Design review: an antibody Fv against a bacterial lipocalin-like domain-containing protein

The target is a lipocalin-like domain-containing protein from Bacteria, and the sequence shown may be one domain of it.

Target sequence: MKARAAIIATSSTMMLLSCSTASPPPNQVVGTWRMVSATIERGETARPAYGERPSGLLTFTPEMRYVEVLTDSTIAPFRSEVRGEGTDAENRAAMAGSIGMFGTYTVDENGEFSTNRVEGATFPNWIGDVRTRDELRITVDGDRMTENFTRPDGTSIQIIFERVRNS

Starting antibody Fv, with each chain numbered sequentially from its first residue: VH: QVQLVQSGAEVKKPGASVKVSCKASGYTDEFAKLHWVRQAPGQGLEWMGETSPYNGVTTYNEKFKGKATMTRDTSTSTAYMELSSLRSEDTAVYYCTILVKGPVSKGYWGQGTLVTVSS VL: DIVMTQTPLSLSVTPGQPASISCRSSQSLFADFDFGKLEWYLQKPGQSPKLLIYKVPKRASGVPDRFSGSGSGTGFTLKISRVEAEDVGVYYCFQSFSSPKTFGGGTKLEIK

Folding the sequences together gives this model.
Amino acid sequence: MKARAAIIATSSTMMLLSCSTASPPPNQVVGTWRMVSATIERGETARPAYGERPSGLLTFTPEMRYVEVLTDSTIAPFRSEVRGEGTDAENRAAMAGSIGMFGTYTVDENGEFSTNRVEGATFPNWIGDVRTRDELRITVDGDRMTENFTRPDGTSIQIIFERVRNS
Amino acid sequence: QVQLVQSGAEVKKPGASVKVSCKASGYTDEFAKLHWVRQAPGQGLEWMGETSPYNGVTTYNEKFKGKATMTRDTSTSTAYMELSSLRSEDTAVYYCTILVKGPVSKGYWGQGTLVTVSS
Amino acid sequence: DIVMTQTPLSLSVTPGQPASISCRSSQSLFADFDFGKLEWYLQKPGQSPKLLIYKVPKRASGVPDRFSGSGSGTGFTLKISRVEAEDVGVYYCFQSFSSPKTFGGGTKLEIK
Repeated sequence: MKARAAIIATSSTMMLLSCSTASPPPNQVVGTWRMVSATIERGETARPAYGERPSGLLTFTPEMRYVEVLTDSTIAPFRSEVRGEGTDAENRAAMAGSIGMFGTYTVDENGEFSTNRVEGATFPNWIGDVRTRDELRITVDGDRMTENFTRPDGTSIQIIFERVRNS
Repeated sequence: QVQLVQSGAEVKKPGASVKVSCKASGYTDEFAKLHWVRQAPGQGLEWMGETSPYNGVTTYNEKFKGKATMTRDTSTSTAYMELSSLRSEDTAVYYCTILVKGPVSKGYWGQGTLVTVSS
Repeated sequence: DIVMTQTPLSLSVTPGQPASISCRSSQSLFADFDFGKLEWYLQKPGQSPKLLIYKVPKRASGVPDRFSGSGSGTGFTLKISRVEAEDVGVYYCFQSFSSPKTFGGGTKLEIK
């Protein structure tokens, strides 16, 4: 009588591998991001949204808050050293070429950006605004973040950010 | 639940003034602006202006500058609109409202306050 | 000021039939970073206005899906796919893009 020892190589052995427990990061956007480029496109035309030398930072905190300052770094300094005493042309250039704002944000169950709310802004008309993913789409791929605004008329506004690493 | 409750109807003579109140209950958004809208009898809606709750800054429709004064008391969550030098054409329903800012903000309207100006 | 022109001034519709209301602005309601600030309201008889559509084409919470908004630039449309008796009232478009904020003149919807 041949006795064969049965070696139990079952799906149970595969089940022991389920203990690999690295969780995905709960928040993909957290961190500090430096603006690299900002482009407005409509049809065949494209122009920079913050000039040829965009400069800005966007920070998302773990406390679900954000702050950003985005500028065209080529805007000329004001002639007066007293803030608020610019000419109409100086004030217009500064307001059109820069924005500062802060507030709260949310992410979805996958850690992707979902909404933000503007609590304060250098353009006061935006205070209280809520933006959602279908209006303001933010995607992260490693150290690159892409922000897209798409209007119903087909205008696309894209801002590219790179993650700022501690040195 | 956010609810806007306005003061009751007023009857005034020409030349008088009136102050309409709008109290928010359940309202917690310190950055939401409060707007005033009027509707004359049988007429459409007309935006009069807005007051920021954060800093009290008011933006008036130019048509109502000098006629309307919009203020708020954050300690009681109440906004006010005063109409001065009333004339018969100021007869209207006056609404306070918080306009929609996004999907979590539904927009809210007061029940309206009828102001009647008659001699 | 941005003038909002609504057409038609009134509309008489058989229940179950579609309705369409147009709103045209005297200036574009879009800018580079603006997400659209055009809304539609329904004011039923004796009531405060109620929001139907905000940031065209978004539908407000609790509004039936038979209501839809569309448009961009200067031309906007509110459509009701199947009119019901409860839809009676005056419809207003509203722009909050530029001060002073302005309403359209209104469109009265009646049931035949």

The structures and the binding changes described here are what computational models predict, not what anyone has observed.

Scoring heavy-chain D29S suggests poorer binding to the target. D29 sits in CDR-H1, and the substitution swaps a negatively charged side chain for a small, neutral, polar one. Neither the starting design nor the variant is placed against the target with any confidence, so there are no reliable contacts to compare. Losing the charge may matter, but the model cannot show how. The starting design remains the parent, with D29 intact.

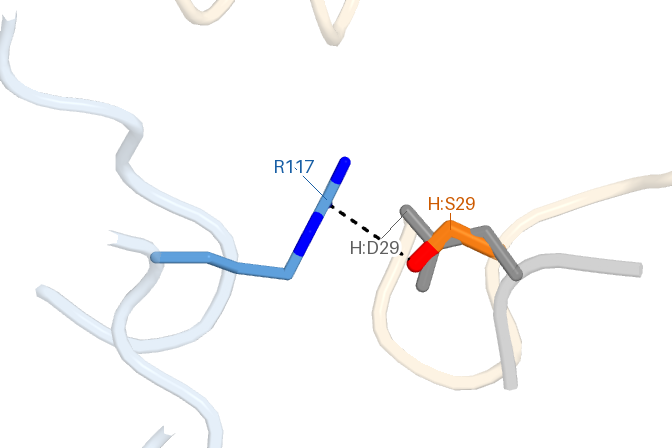
Heavy-chain D29S, with the old side chain in gray, the new one in orange and the target's R117 in blue. Throughout, dashed lines are the polar contacts of just the one model drawn; the text follows the consensus of the predictions, so the two can differ.

Introduce heavy-chain E30K and what you get is a predicted improvement in binding. This is the CDR-H1 neighbor of D29, and the substitution reverses its charge from negative to positive. The old E30 has no trustworthy placement to compare against, and the new K30 makes no lasting contact with the target. The contacts therefore leave the gain unexplained. E30K is carried forward, and the design bearing it becomes the parent.

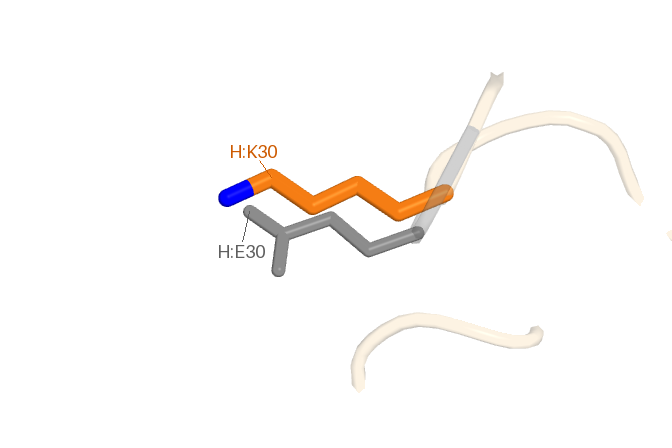
Heavy-chain E30K, where no target residue is close enough to be drawn.

With light-chain A31G/F33Y/S96K in place, predicted binding falls sharply. In the parent, A31 in CDR-L1 uses its backbone to hydrogen-bond the target's R151. Nearby, F33 lies against a largely hydrophobic patch of the target: A49, Y50, W126, F149 and I157. S96, in CDR-L3, has no steady partner. The triple variant has no reliable placement, so none of these contacts can be traced into it. Three substitutions arrive together, and this step cannot say which does the damage. The parent is unchanged.

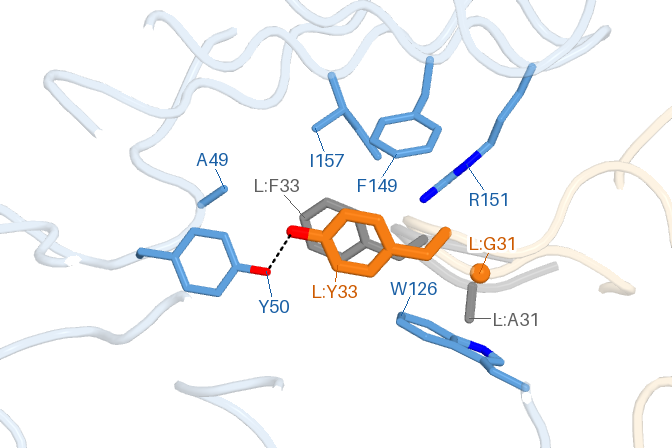
Light-chain A31G and F33Y, with the target's A49, Y50, W126, F149, R151 and I157.

With light-chain D34T, predicted binding improves by a large margin. In the parent, D34 in CDR-L1 hydrogen-bonds the target's W126 but also lies close to the target's D129, another negative charge. T34 gives up that hydrogen bond and makes only light contact with W126 and R151. Since the direct contacts become fewer, the likeliest reason for the gain is relief from the repulsion between two acids. D34T joins the parent.

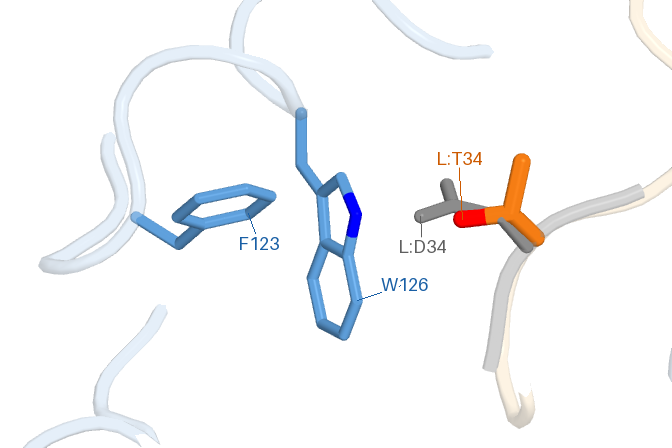
Light-chain D34T, with the target's F123 and W126.

Scoring light-chain P57L suggests better binding to the target. P57 sits in CDR-L2 and has no lasting contact in the parent. L57 rests against the target's P152, and light-chain F33 also picks up a contact with the target's I159. A larger, flexible hydrophobic side chain meeting a nonpolar proline is a plausible source of the improvement. P57L is kept, and the parent now carries E30K on the heavy chain and D34T/P57L on the light chain.

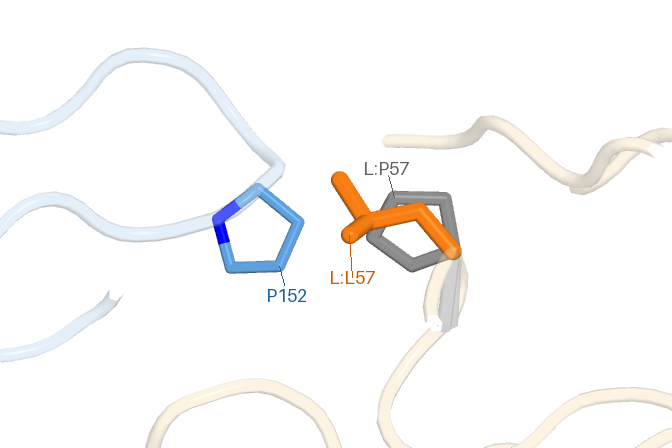
Light-chain P57L, with the target's P152.

Introduce heavy-chain Y54M and what you get is no real shift in predicted binding. Y54, in CDR-H2, lies against the target's I127 in the parent, while M54 only grazes the same residue. Both side chains can offer nonpolar surface to an isoleucine, and the weaker contact costs nothing noticeable, which suggests this spot contributes little. The parent keeps Y54.

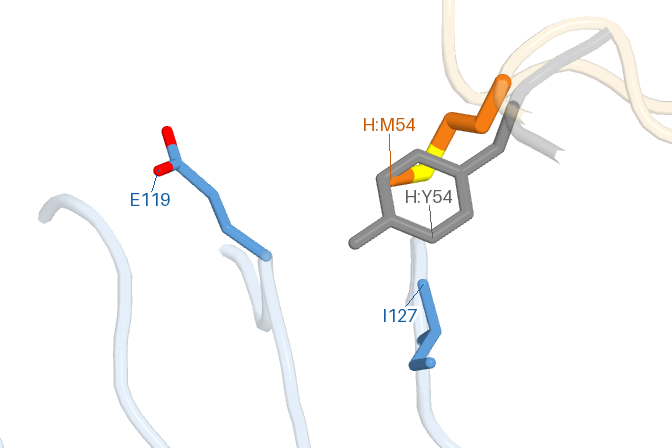
Heavy-chain Y54M, with the target's E119 and I127.

With light-chain D32L in place, predicted binding stays level. D32 is a busy CDR-L1 residue in the parent: it touches the target's I40, forms a salt bridge with the target's R47, and hydrogen-bonds R151 through its backbone. L32 loses both polar interactions, keeps I40 and adds the target's I157. The extra hydrophobic contact may roughly pay for the lost charge pairing. The parent keeps D32.

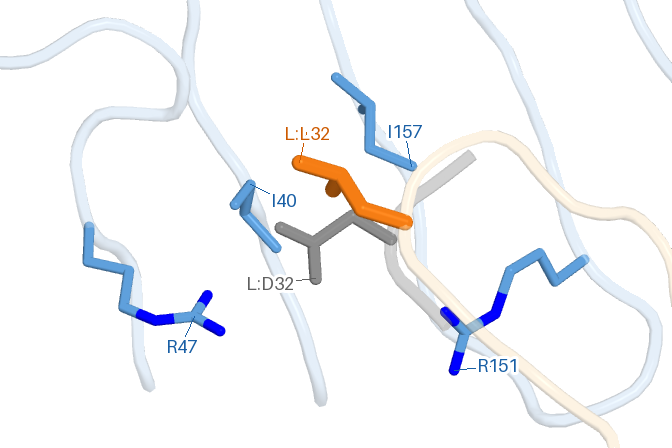
Light-chain D32L, with the target's I40, R47, R151 and I157.

With light-chain F33L, predicted binding holds steady. The parent's F33 reaches A49, Y50, W126, F149, I157 and I159 on the target, whereas L33 keeps only W126 and F149. Neighboring contacts go too: A31 loses its backbone hydrogen bond to R151, and D32 loses both I40 and its salt bridge with R47. So much lost contact would suggest a decline, and the model does not show why none appears. The parent keeps F33.

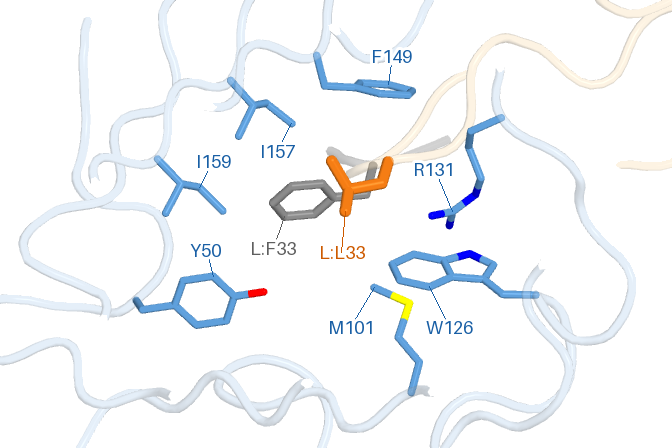
Light-chain F33L, with the target's Y50, M101, W126, R131, F149, I157 and I159.

Scoring heavy-chain F31E suggests much poorer binding to the target. F31, in CDR-H1, spreads across the target's R117, E119, I127 and G128 in the parent. E31 keeps only G128. The substitution removes a broad aromatic surface and puts a negative charge where the target already has one, in E119, so the loss is easy to rationalize. The parent keeps F31.

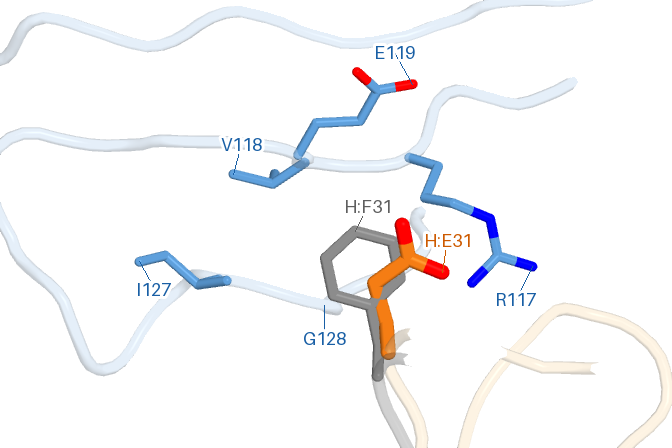
Heavy-chain F31E, with the target's R117, V118, E119, I127 and G128.

Introduce light-chain A31E and what you get is essentially unchanged predicted binding. In CDR-L1, A31 meets the target's R151 through a backbone hydrogen bond, and E31 makes the same bond. Because the backbone does the work, the side chain can probably change without much consequence. The longer, charged side chain gains no listed contact of its own. The parent keeps A31.

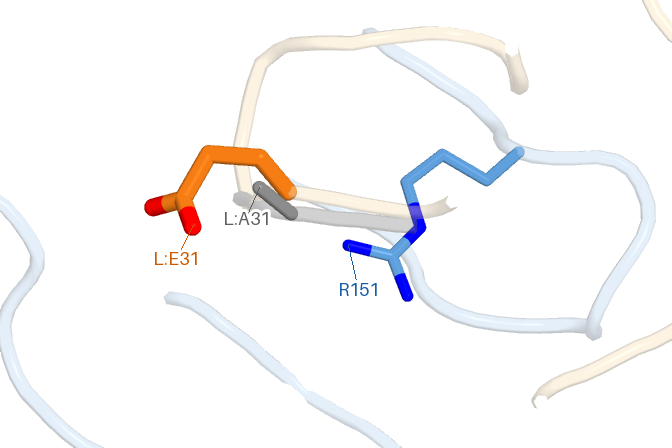
Light-chain A31E, with the target's R151.

With heavy-chain F31M and light-chain F33Y/L57E in place, predicted binding falls a long way. M31 keeps the target's R117 and E119 but loses I127 and G128. Y33 still meets W126, F149 and I157, though not A49, Y50 or I159. E57 is left with a slight touch on P152, where L57 had a fuller contact; a charged side chain is a poor match for a proline. The three changes arrive together, so the blame cannot be divided here. The parent stands.

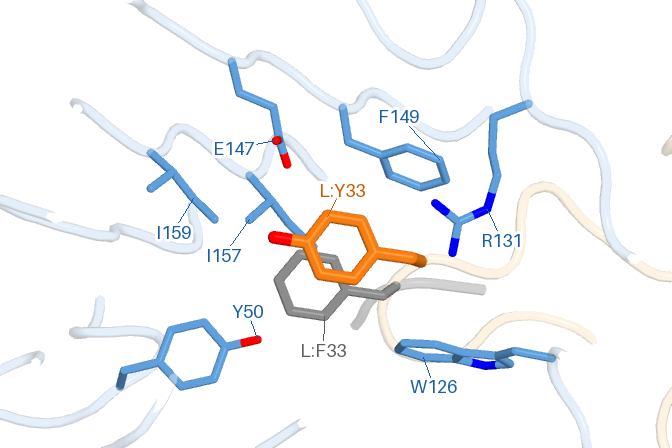
Light-chain F33Y from the triple variant, with the target's Y50, W126, R131, E147, F149, I157 and I159.

With light-chain F33Y alone, predicted binding is about the same. Y33 loses A49, Y50 and I159 but keeps W126, F149 and I157, and it gains a hydrogen bond to the target's E147. Around it, D32 trades I40 and its salt bridge with R47 for contact with W126, and A31 loses its backbone bond to R151. The new polar contact may offset some of these losses. The result also makes F33Y an unlikely sole cause of the previous step's drop, leaving F31M, L57E or the combination. The parent keeps F33.

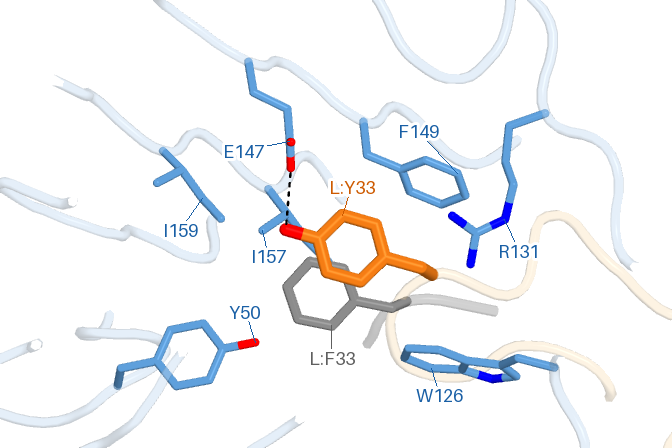
Light-chain F33Y on its own, with the target's Y50, W126, R131, E147, F149, I157 and I159.

Scoring light-chain D32S/F33E/T34D suggests far poorer binding to the target. These are three consecutive CDR-L1 residues. The parent's D32 contacts I40, R47 and R151, its F33 covers the hydrophobic patch, and T34 lightly touches W126 and R151. None of this can be followed into the variant, which has no dependable placement. An acid buried against nonpolar residues at 33, and one restored near D129 at 34, are both plausible liabilities, but the step does not separate them. The parent is unchanged.

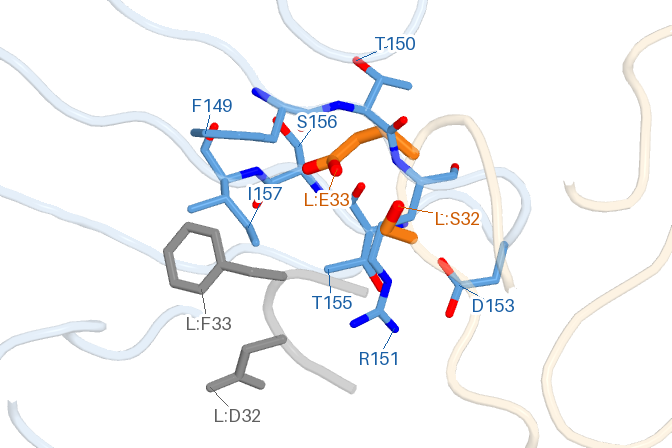
Light-chain D32S and F33E laid onto the earlier design's pose, with the target's F149, T150, R151, D153, T155, S156 and I157.

Introduce heavy-chain D29E/G102D and light-chain L57Y and what you get is a steep predicted decline in binding. D29 forms a salt bridge with the target's R117 in the parent; E29 has no steady contact. In CDR-H3, D102 takes up a salt bridge with R117 and sits against V130, which G102 only brushes. Y57 still rests on P152. Elsewhere, heavy-chain Y54 gains E119, but F31 loses I127 and G128, and K101 loses its backbone hydrogen bond to R117. The new acid may disturb an arrangement around R117 that already worked, though no single substitution can be held responsible. The parent stands.

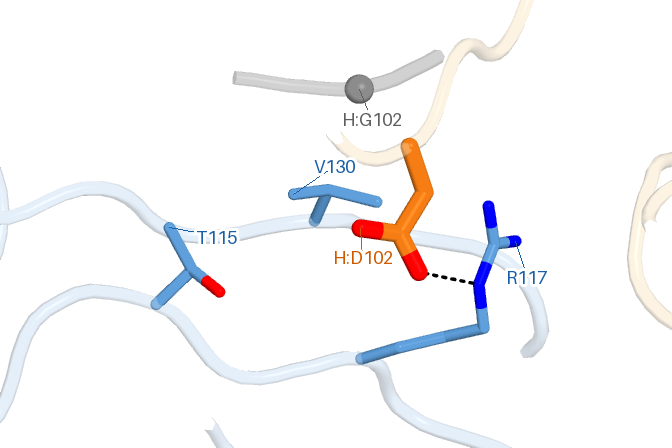
Heavy-chain G102D, with the target's T115, R117 and V130.

With light-chain F30V/K37R/S99V in place, predicted binding rises. V30 makes only slight contact with R151 and D153, where F30 lay against R151, P152 and D153. R37 does more than K37, which merely approached D129: it forms a salt bridge with D129 and hydrogen-bonds the backbone of the target's N125. Position 99, in CDR-L3, has no steady contact before or after. F33 also loses I159, and F35 loses F149. The stronger polar contacts of R37 are the likeliest source of the gain, but the credit is shared. All three substitutions enter the parent.

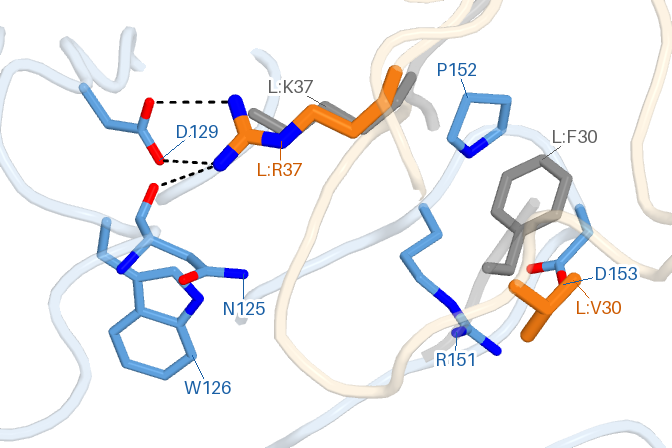
Light-chain F30V and K37R, with the target's N125, W126, D129, R151, P152 and D153.

With light-chain L57I, predicted binding is level with the parent. I57 touches the target's P152 more lightly than L57 does, while light-chain S72, a framework residue, gains a hydrogen bond to D153. Both side chains are hydrophobic and similar in size, which fits the small effect. The parent keeps L57.

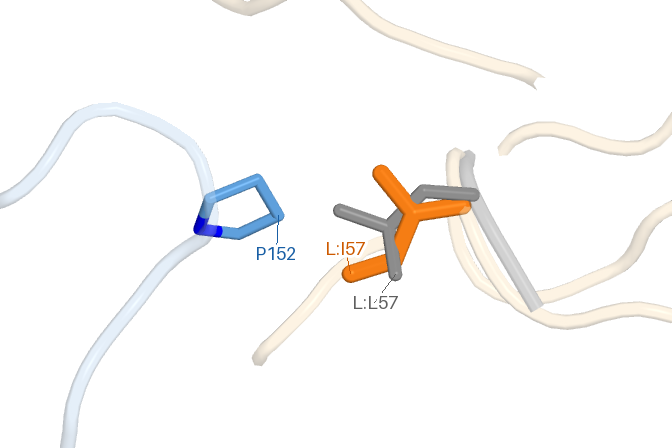
Light-chain L57I, with the target's P152.

The overall best is therefore the parent that emerged from the F30V/K37R/S99V step. It carries heavy-chain E30K and light-chain F30V/D34T/K37R/P57L/S99V, is predicted to bind far better than the starting design, and has a confidently modelled interface.

Final antibody Fv: VH: QVQLVQSGAEVKKPGASVKVSCKASGYTDKFAKLHWVRQAPGQGLEWMGETSPYNGVTTYNEKFKGKATMTRDTSTSTAYMELSSLRSEDTAVYYCTILVKGPVSKGYWGQGTLVTVSS VL: DIVMTQTPLSLSVTPGQPASISCRSSQSLVADFTFGRLEWYLQKPGQSPKLLIYKVLKRASGVPDRFSGSGSGTGFTLKISRVEAEDVGVYYCFQSFSVPKTFGGGTKLEIK

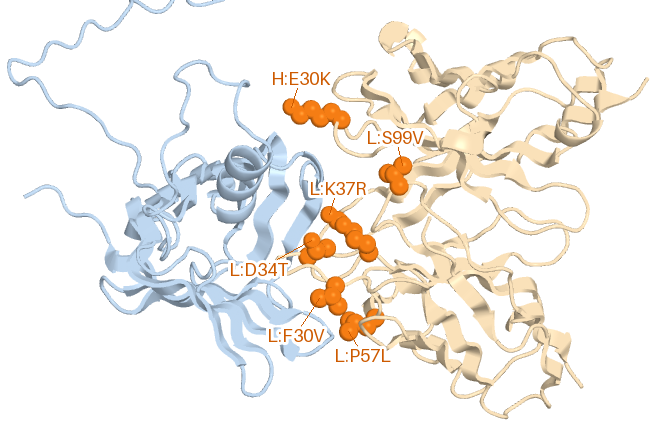
The whole final complex, with the target in pale blue, the binder in pale orange and the side chains that differ from the start as orange spheres.

What this target wants, as far as the predictions show, is a hydrophobic core framed by well-placed charges. On the heavy chain, they favor an aromatic at 31, spread over R117, E119, I127 and G128; glutamate there is costly, and methionine appears only in a losing combination. They favor aspartate at 29, which pairs with R117: serine scores worse, and glutamate fails only in company. K101 pairs with D129, while K30 helps for reasons the contacts do not reveal.

On the light chain, position 33 should stay nonpolar or aromatic. Phenylalanine, leucine and tyrosine score alike, while glutamate appears only in a losing trio. Position 34 should avoid an acid, because D129 is close by. Position 57 suits leucine or isoleucine against P152. Arginine at 37 is promising for D129, though its benefit is not isolated. K55 and K58 also match the target's acidic D134 and E135, but neither has been varied. Positions 31 and 32 tolerate the single changes tried, as does heavy-chain 54. Above all, the predictions advise against adding acids near E119 or D129, or against the hydrophobic patch.